Q: How does a small protein grip an exposed strand, where backbone groups need hydrogen-bond partners and greasy side chains lie among charged ones? That is the problem at this site on a PD(D/E)XK endonuclease domain-containing protein from candidate-phyla bacteria.

The target is: MNTKEKGDRAIGQAISHYISQNYEVCLPIGDKRSYDLVVEKGGSLKRVQVKFAGYYPNKDQCLVGLRITGGNQSYHYAKKYEKDDFDELFIYTERGAKYQIPWECVKARSEISIENKKYDEYKISQDTKVVNWGRL

The starting minibinder is: MIVVEVRRDASREEIAARVLAELARRGLRNYDVFQSPGGRVFAIPRGTPLSDPKARFFEVEVRRR

Structure prediction before any mutation:
């Protein structure tokens, strides 16, 4: 599964989650720069960044980078997220865990190792290992 | 509230462009445009927390001609 497919699965999981919490999920209809979704409930809006956390067997960790990336194979850049770039971080891990974290509660500057006790209070669900997700 | 008019079969990209053009006419820049499944449209400022009392975000009424 390539990077785009993993990101798309994370987006799908985020949409499903916020709908189940009675939010309207708004998608970008122009060029976006900083975050993936806007969710709305009762007139309140949150800007949501969605990330996929890949599993690294040599570290036994699921990691997610806190940066905007771009460029091509000849030119690549990365810019760290700033405090005000979005309101909430949604993370779907390769091991099937899902997290919903207020951005202000994330203390790391460049990368997090998700699926550890530091973020347990933000874990919202866990997929079963035996389910191979067919896509909706 | 901001109102924009678009042609009857305007694409989502055309709607976003019209919304951004109207905001620019009002001196407002650095916005992204989002749409709900039911067709509601929002203009959201970049890099400003929506809890900030100075944040100016809008639900946009889109009229199709």
């Amino acid at each position: 599964m390539n990077t785009k497919e993993k990101g798309d699965r994370a987006i799908g999981q985020a949409i499903s989650h916020y709908i189940s919490q009675n939010y309207e999920v708004c998608l970008p209809i122009g060029d976006k720069r900083s975050y993936d979704l806007v969710v709305e409930k009762g007139g309140s809006l949150k800007r949501v960044q969605v990330k996929f956390a890949g599993y690294y067997p040599n570290k036994d960790q699921c990691l997610v980078g806190l940066r905007i990336t771009g460029g091509n194979q000849s030119y690549h850049y990365a810019k760290k997220y700033e405090k005000d770039d979005f309101d909430e971080l949604f993370i779907y891990t390769e091991r099937g865990a899902k997290y919903q974290i207020p951005w202000e509660c994330v203390k790391a500057r460049s990368e997090i190792s998700i699926e550890n006790k530091k973020y347990d209070e933000y874990k919202i669900s866990q997929d079963t290992k035996v389910v191979n997700w067919g896509r909706l | 509230m901001i109102v924009v008019e678009v042609r009857r079969d305007a694409s989502r990209e055309e709607i976003a462009a019209r919304v951004l053009a109207e905001l620019a006419r009002r001196g407002l820049r650095n916005y992204d445009v989002f749409q709900s499944p039911g067709g509601r449209v929002f203009a959201i400022p970049r890099g400003t927390p929506l809890s900030d009392p100075k944040a100016r975000f809008f639900e946009v009424e889109v009229r199709r001609r």

A: It has to match backbone, shape and charge together. Every structure and binding outcome here is computed from a model of the interface, not measured. Each variant is compared with the parent sequence, meaning the best design so far.

Q: Does changing the binder by P37H and R40E improve binding?

A: No, predicted binding is worse. Pro37, in a loop, only grazes target Val25, while Arg40, on the third strand, forms salt bridges with target Glu24 and Glu40. The variant has no reliable pose, so its contacts are unknown. A glutamate facing those acids would plausibly be repelled, though the histidine may contribute too.

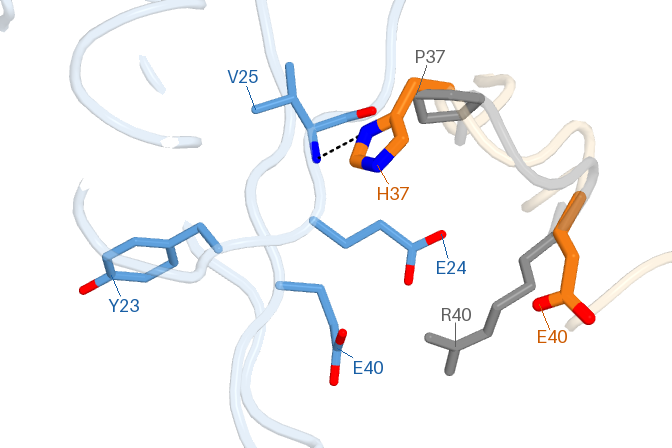
P37H and R40E near target Glu24, Val25 and Glu40, with old side chains gray, new ones orange and target residues blue. In every panel, a dashed line is a polar contact in that particular model; the text goes by what most predictions agree on, which may be fewer bonds.

Q: True or false: the S36Y, L50R variant would outperform the parent sequence.

A: False, it is expected to underperform. Ser36, on the second strand, skims target residues Glu24 to Cys26, and Leu50, in a loop, rests against target Leu45 and Arg47. The new placement is uncertain, but tyrosine may crowd the strand, and arginine would bring positive charge toward the target's Arg47.

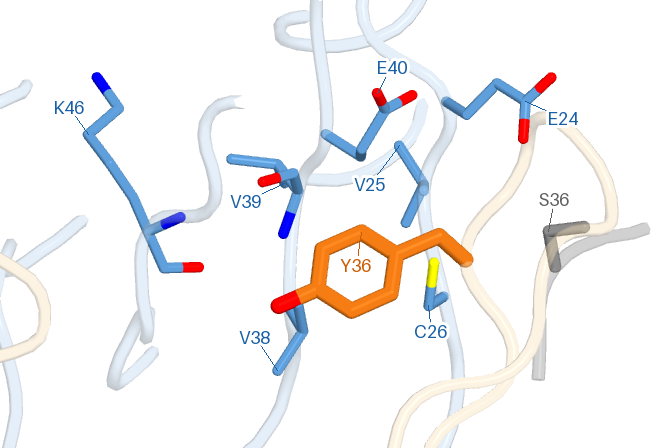
S36Y, laid onto the parent sequence's pose, near target Glu24, Val25 and Cys26.

Q: Determine whether binding rises after D32S and F42V.

A: No, it falls in the prediction. Asp32, on the second strand, lies loosely beside target Lys32 and Arg33, and Phe42, on the third, covers target Cys26 and Leu45. No dependable complex emerges. Losing a complementary charge or shrinking that hydrophobic cover could each be responsible.

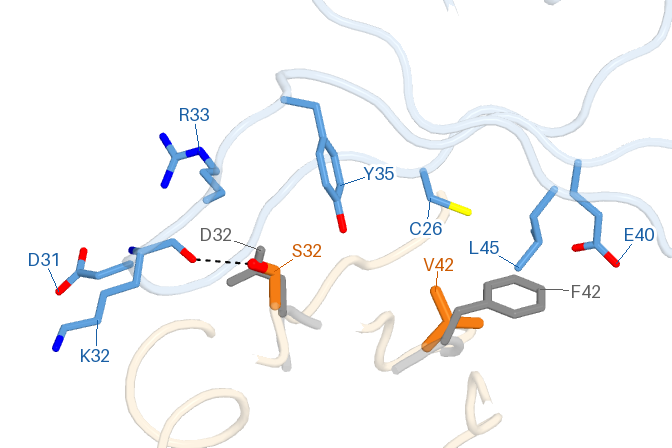
D32S and F42V with target Cys26, Lys32, Arg33 and Leu45.

Q: Do V33W and F42L improve binding?

A: No, they make modelled binding far worse. Binder Val33 shares a backbone hydrogen bond with target Ile29 and leans against it. Tryptophan may be too bulky for that pairing, while leucine offers less surface than Phe42. Without a trustworthy pose, both explanations are tentative.

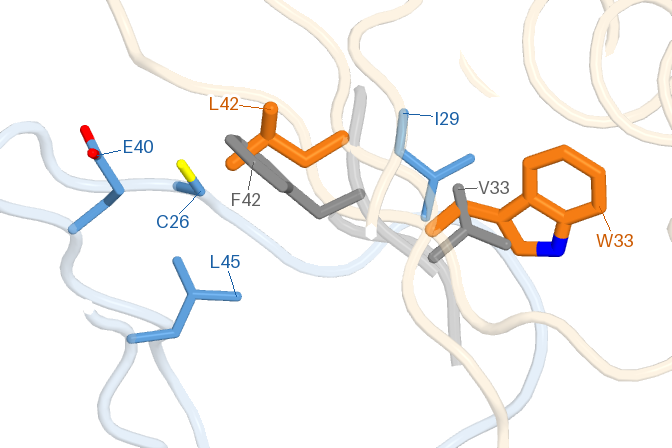
V33W and F42L with target Cys26, Ile29 and Leu45.

Q: True or false: S36V with L50F would beat the parent sequence.

A: False, it is predicted to fall far behind, with no clear docking. Valine removes the binder's Ser36 hydroxyl near target Glu24, and phenylalanine puts a rigid ring where Leu50 meets target Leu45 and Arg47. Being hydrophobic is apparently not enough at one or both positions.

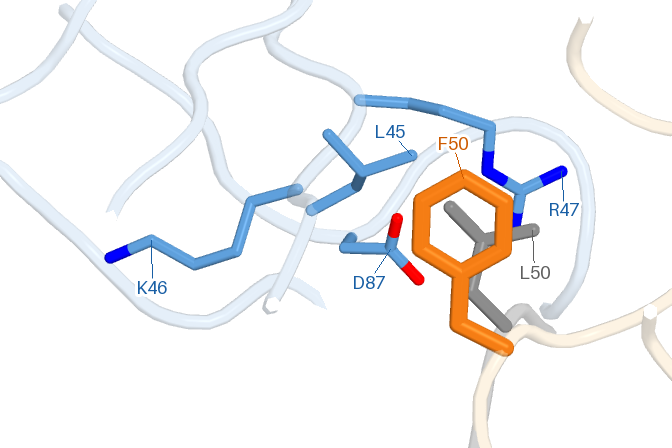
L50F beside target Leu45, Lys46, Arg47 and Asp87.

Q: Determine whether binding rises after R40I, I44L and L50D.

A: No, computed binding falls steeply, and the pose is unresolved. Isoleucine cannot make Arg40's salt bridges, and aspartate puts a charge in Leu50's place against target Leu45. Either seems costlier than reshaping Ile44, which touches target Arg47 from the third strand, but the effects cannot be separated.

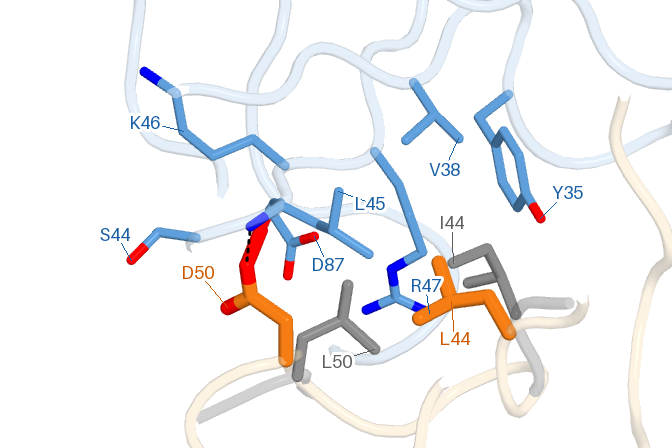
L50D and I44L with target Val38, Leu45, Arg47 and Asp87.

Q: Does the pair I15M and F34K improve binding?

A: No, the prediction is much worse. Ile15, on the binder's helix, touches target Ile29. Phe34, on the second strand, sits in a largely nonpolar target patch of Cys26, Leu27, Pro28, Tyr35, Leu37 and Val38. The variant cannot be placed reliably, but burying lysine's charge there would probably be expensive.

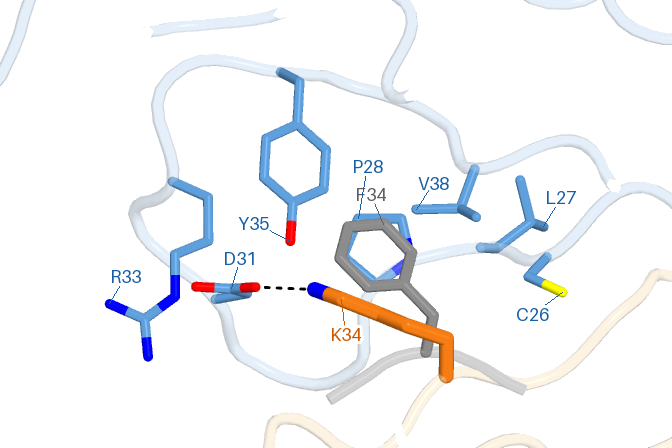
F34K among target Cys26, Leu27, Pro28, Tyr35 and Val38.

Q: True or false: the E13R, F34L, L50A variant would outperform the parent sequence.

A: False, it is modelled to bind less well, in no settled position. Binder Glu13 has no consistent target contact. The other changes shrink Phe34 in the nonpolar patch and Leu50 against target Leu45 and Arg47. Lost packing is a reasonable guess, though no single change can be blamed.

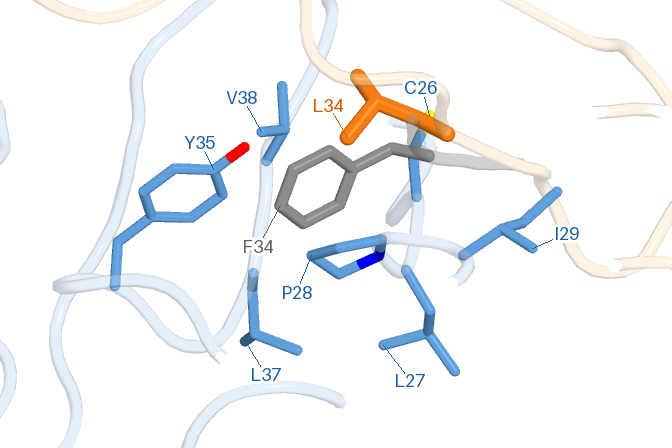
F34L among target Cys26, Leu27, Pro28, Tyr35 and Val38.

Q: Determine whether binding rises after F34N and F42K.

A: No, it is predicted to drop sharply. Both binder phenylalanines meet target Cys26 and its hydrophobic neighbours. The new contacts are uncertain, but an amide and a charged amine would likely give up water there for little in return.

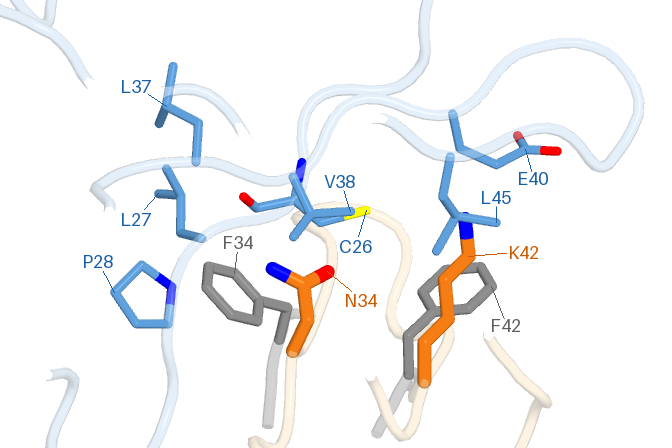
F34N and F42K, laid onto the parent sequence's pose, near target Cys26, Pro28, Val38 and Leu45.

Q: Do Q35M and S51N improve binding?

A: Yes, predicted binding improves, and both enter the parent sequence. Like the glutamine before it, binder Met35 pairs its backbone with target Leu27 and lies against target Ile29, which may prefer a nonpolar neighbour. Loop position 51 has no steady contact before or after. Elsewhere, binder Phe42 gains contact with target Glu40, and binder Ile44 with target Val38. Methionine is the likelier contributor, but it is not tested alone.

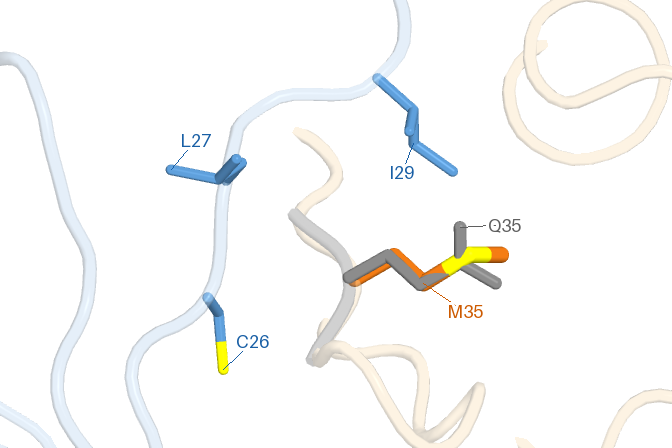
Q35M beside target Cys26, Leu27 and Ile29.

Q: True or false: S36G, P45Y and F57N together would outperform this parent sequence.

A: False, they are expected to weaken binding. Binder positions 36 and 45 only brush the target before and after, while Asn57 keeps little of Phe57's loop contact with target Leu45. That loss may matter, as may glycine's flexibility within a strand.

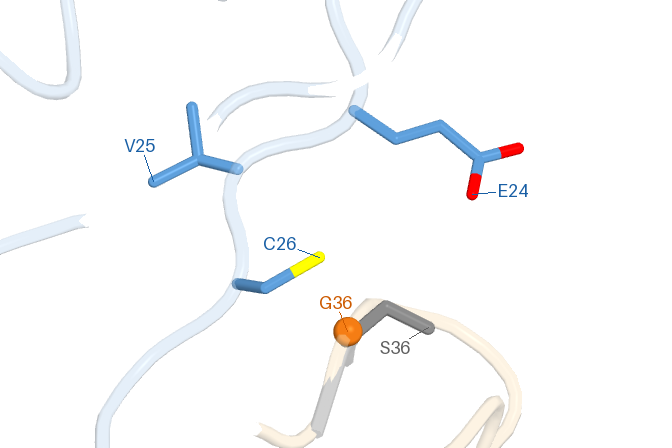
S36G beside target Glu24, Val25 and Cys26.

Q: Determine whether binding rises after A16Y and P37F.

A: No, it stays about flat in the model, so neither is kept. On the helix, Tyr16 retains alanine's contact with target Ile29 and adds target Gly30. Phe37 reaches target Ile15, Ile19, Val25 and Leu27, well beyond proline, and binder Ser36 gains a hydrogen bond to target Glu24. The contacts do not explain why this brings no benefit.

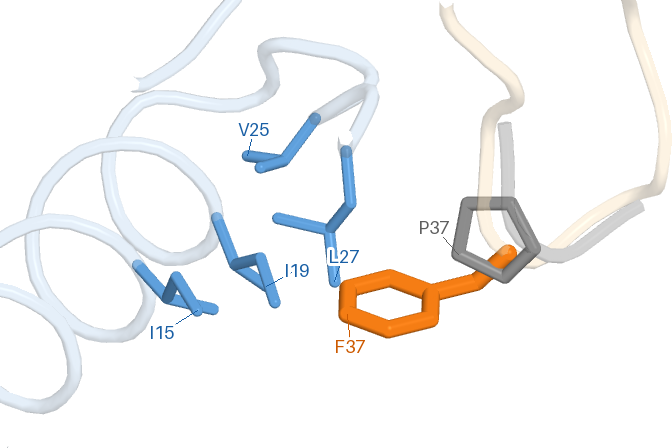
P37F with target Ile15, Ile19, Val25 and Leu27.

Q: Does combining I44M and L50N improve binding?

A: No, computed binding is far worse, with no credible pose. In the parent sequence, Ile44 meets target Val38 and Arg47, while Leu50 lies along target Leu45, Lys46 and Arg47 and has a backbone hydrogen bond to target Asp87. Asparagine probably packs poorly there. Every replacement of Leu50 so far accompanies a loss, though always alongside other changes.

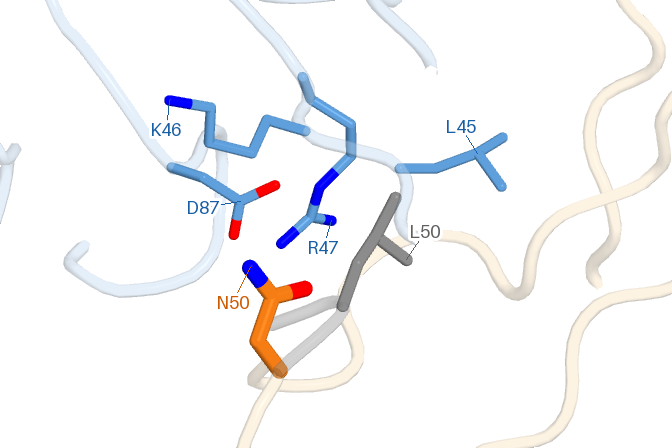
L50N beside target Leu45, Lys46, Arg47 and Asp87.

Q: True or false: the F34L, P37L variant would outperform the parent sequence.

A: True, it is predicted to bind better, and both changes carry forward. Binder Leu34 keeps target Cys26, Leu27, Pro28 and Val38 but gives up target Tyr35 and Leu37. The binder's new Leu37 touches target Val25 and forms a backbone hydrogen bond with it. Proline lacks a backbone NH, so replacing it may extend the strand pairing, although the earlier Phe37 shows no such bond.

Binder Asp32 and Ser36 also gain hydrogen bonds to target Tyr35 and Glu24, respectively. Together these gains seem to outweigh the packing lost by binder Ile15 and Val33 on target Ile29, and by binder Ile44 on target Val38. F34L also appears in an earlier losing variant, so a change's companions matter.

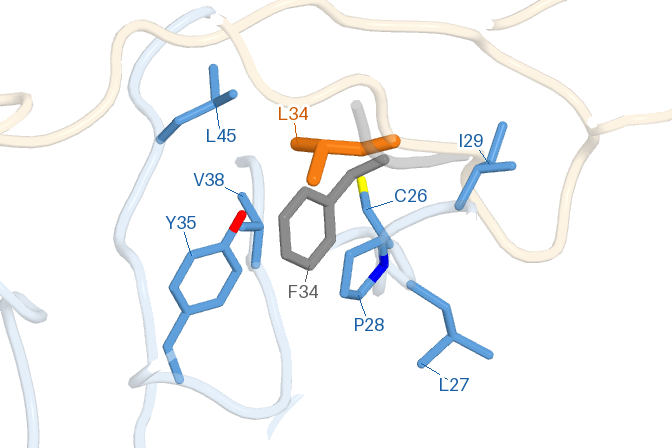
F34L with target Cys26, Leu27, Pro28, Tyr35 and Val38.

Q: Determine whether binding rises after R12I and D32Y.

A: No, modelled binding falls a long way. Helix position 12 touches target Ile29 either way. Asp32 has a salt bridge with target Arg33 and a hydrogen bond to target Tyr35, whereas Tyr32 merely rests against the latter. Binder Leu34, Met35 and Ile44 also lose some packing. A new salt bridge from binder Arg46 to target Asp31 apparently cannot compensate.

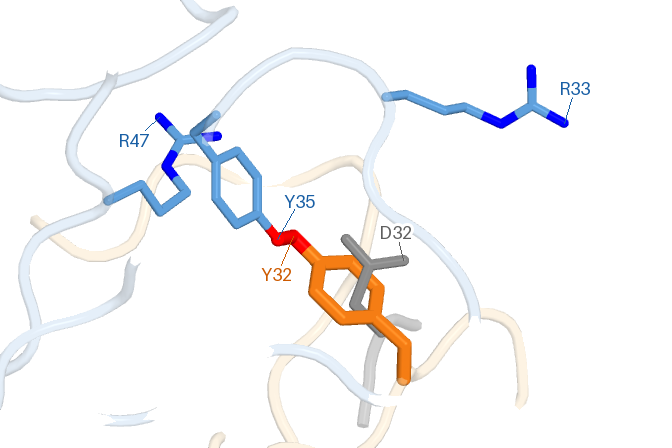
D32Y with target Arg33, Tyr35 and Arg47.

Q: Do L34M and P49A improve binding?

A: No, they make predicted binding much worse. Met34 keeps target Pro28 and Val38 and reaches Tyr35, but lets go of Cys26 and Leu27. Ala49 loses most of proline's contact with target Asp84, and binder Leu37 stops packing against target Val25. A looser strand fit, a floppier loop, or both could account for it.

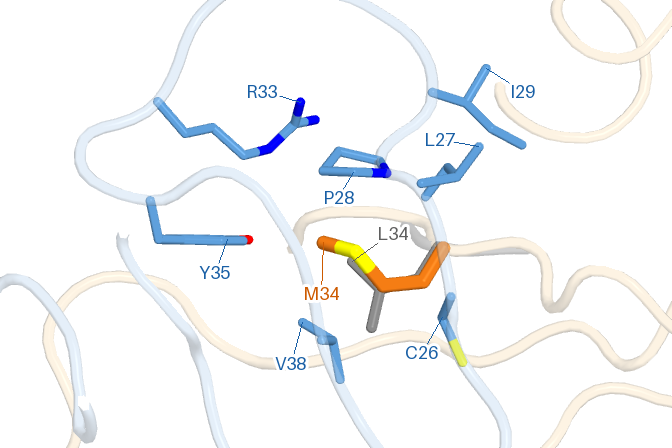
L34M among target Cys26, Leu27, Pro28, Tyr35 and Val38.

Q: True or false: R12K, G38R and T48V together would beat the parent sequence.

A: True, they are expected to bind better, and all are kept. Lys12 preserves the contact with target Ile29, and Val48 preserves the loop's backbone hydrogen bond to target Arg47. Arg38, also in a loop, lies against target Glu24, which glycine hardly reaches, and binder Pro45 gains a backbone hydrogen bond to target Arg47. Positive charge near that glutamate may help, though Arg38 shows no salt bridge and the credit cannot be divided.

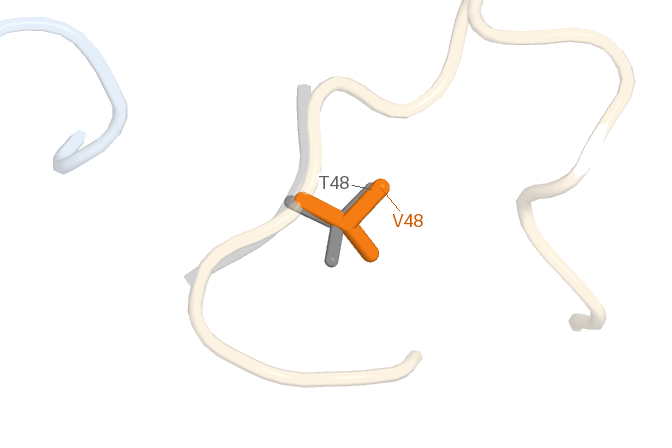
T48V, with no target residue near enough to be drawn.

Q: Which design is best overall?

A: The one carrying R12K, F34L, Q35M, P37L, G38R, T48V and S51N. It is predicted to bind far better than the start, with a confidently modelled interface.

Its sequence is: MIVVEVRRDASKEEIAARVLAELARRGLRNYDVLMSLRGRVFAIPRGVPLNDPKARFFEVEVRRR

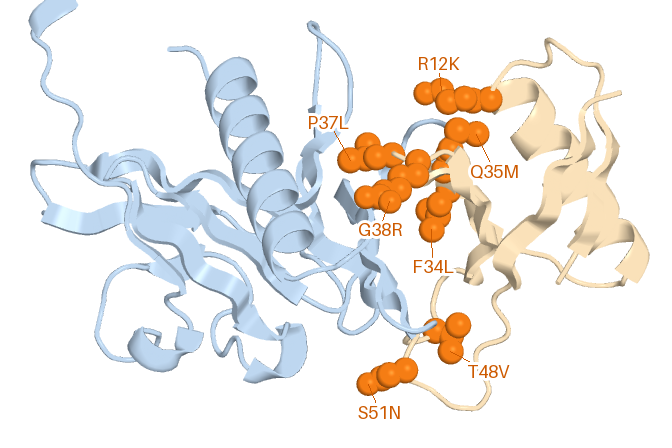
The whole final complex, with the target pale blue, the binder pale orange and side chains that differ from the start as orange spheres.

Q: What does this target want from a binder?

A: The predictions favor backbone pairing from binder positions 33, 35 and 37 to target Ile29, Leu27 and Val25, with nonpolar side chains along that stretch: Val33, Leu34, Met35 and Leu37. Beside it, they favor binder Phe42, Leu50 and Phe57 around target Leu45, Ile44 against target Arg47, and Pro49 against target Asp84.

At the edges, they favor complementary polar groups: binder Asp32 for target Arg33 and Tyr35, Ser36 and Arg38 by target Glu24, and Arg40 bridging target Glu24 and Glu40.

They disfavor variants that put charged or polar residues at binder positions 34, 42, 50 or 57, remove the charges at 32 or 40, or add bulky rings at 33, 36 or 50. Extra contact alone does not guarantee a gain, and because the changes come in groups, each single-position preference remains an inference.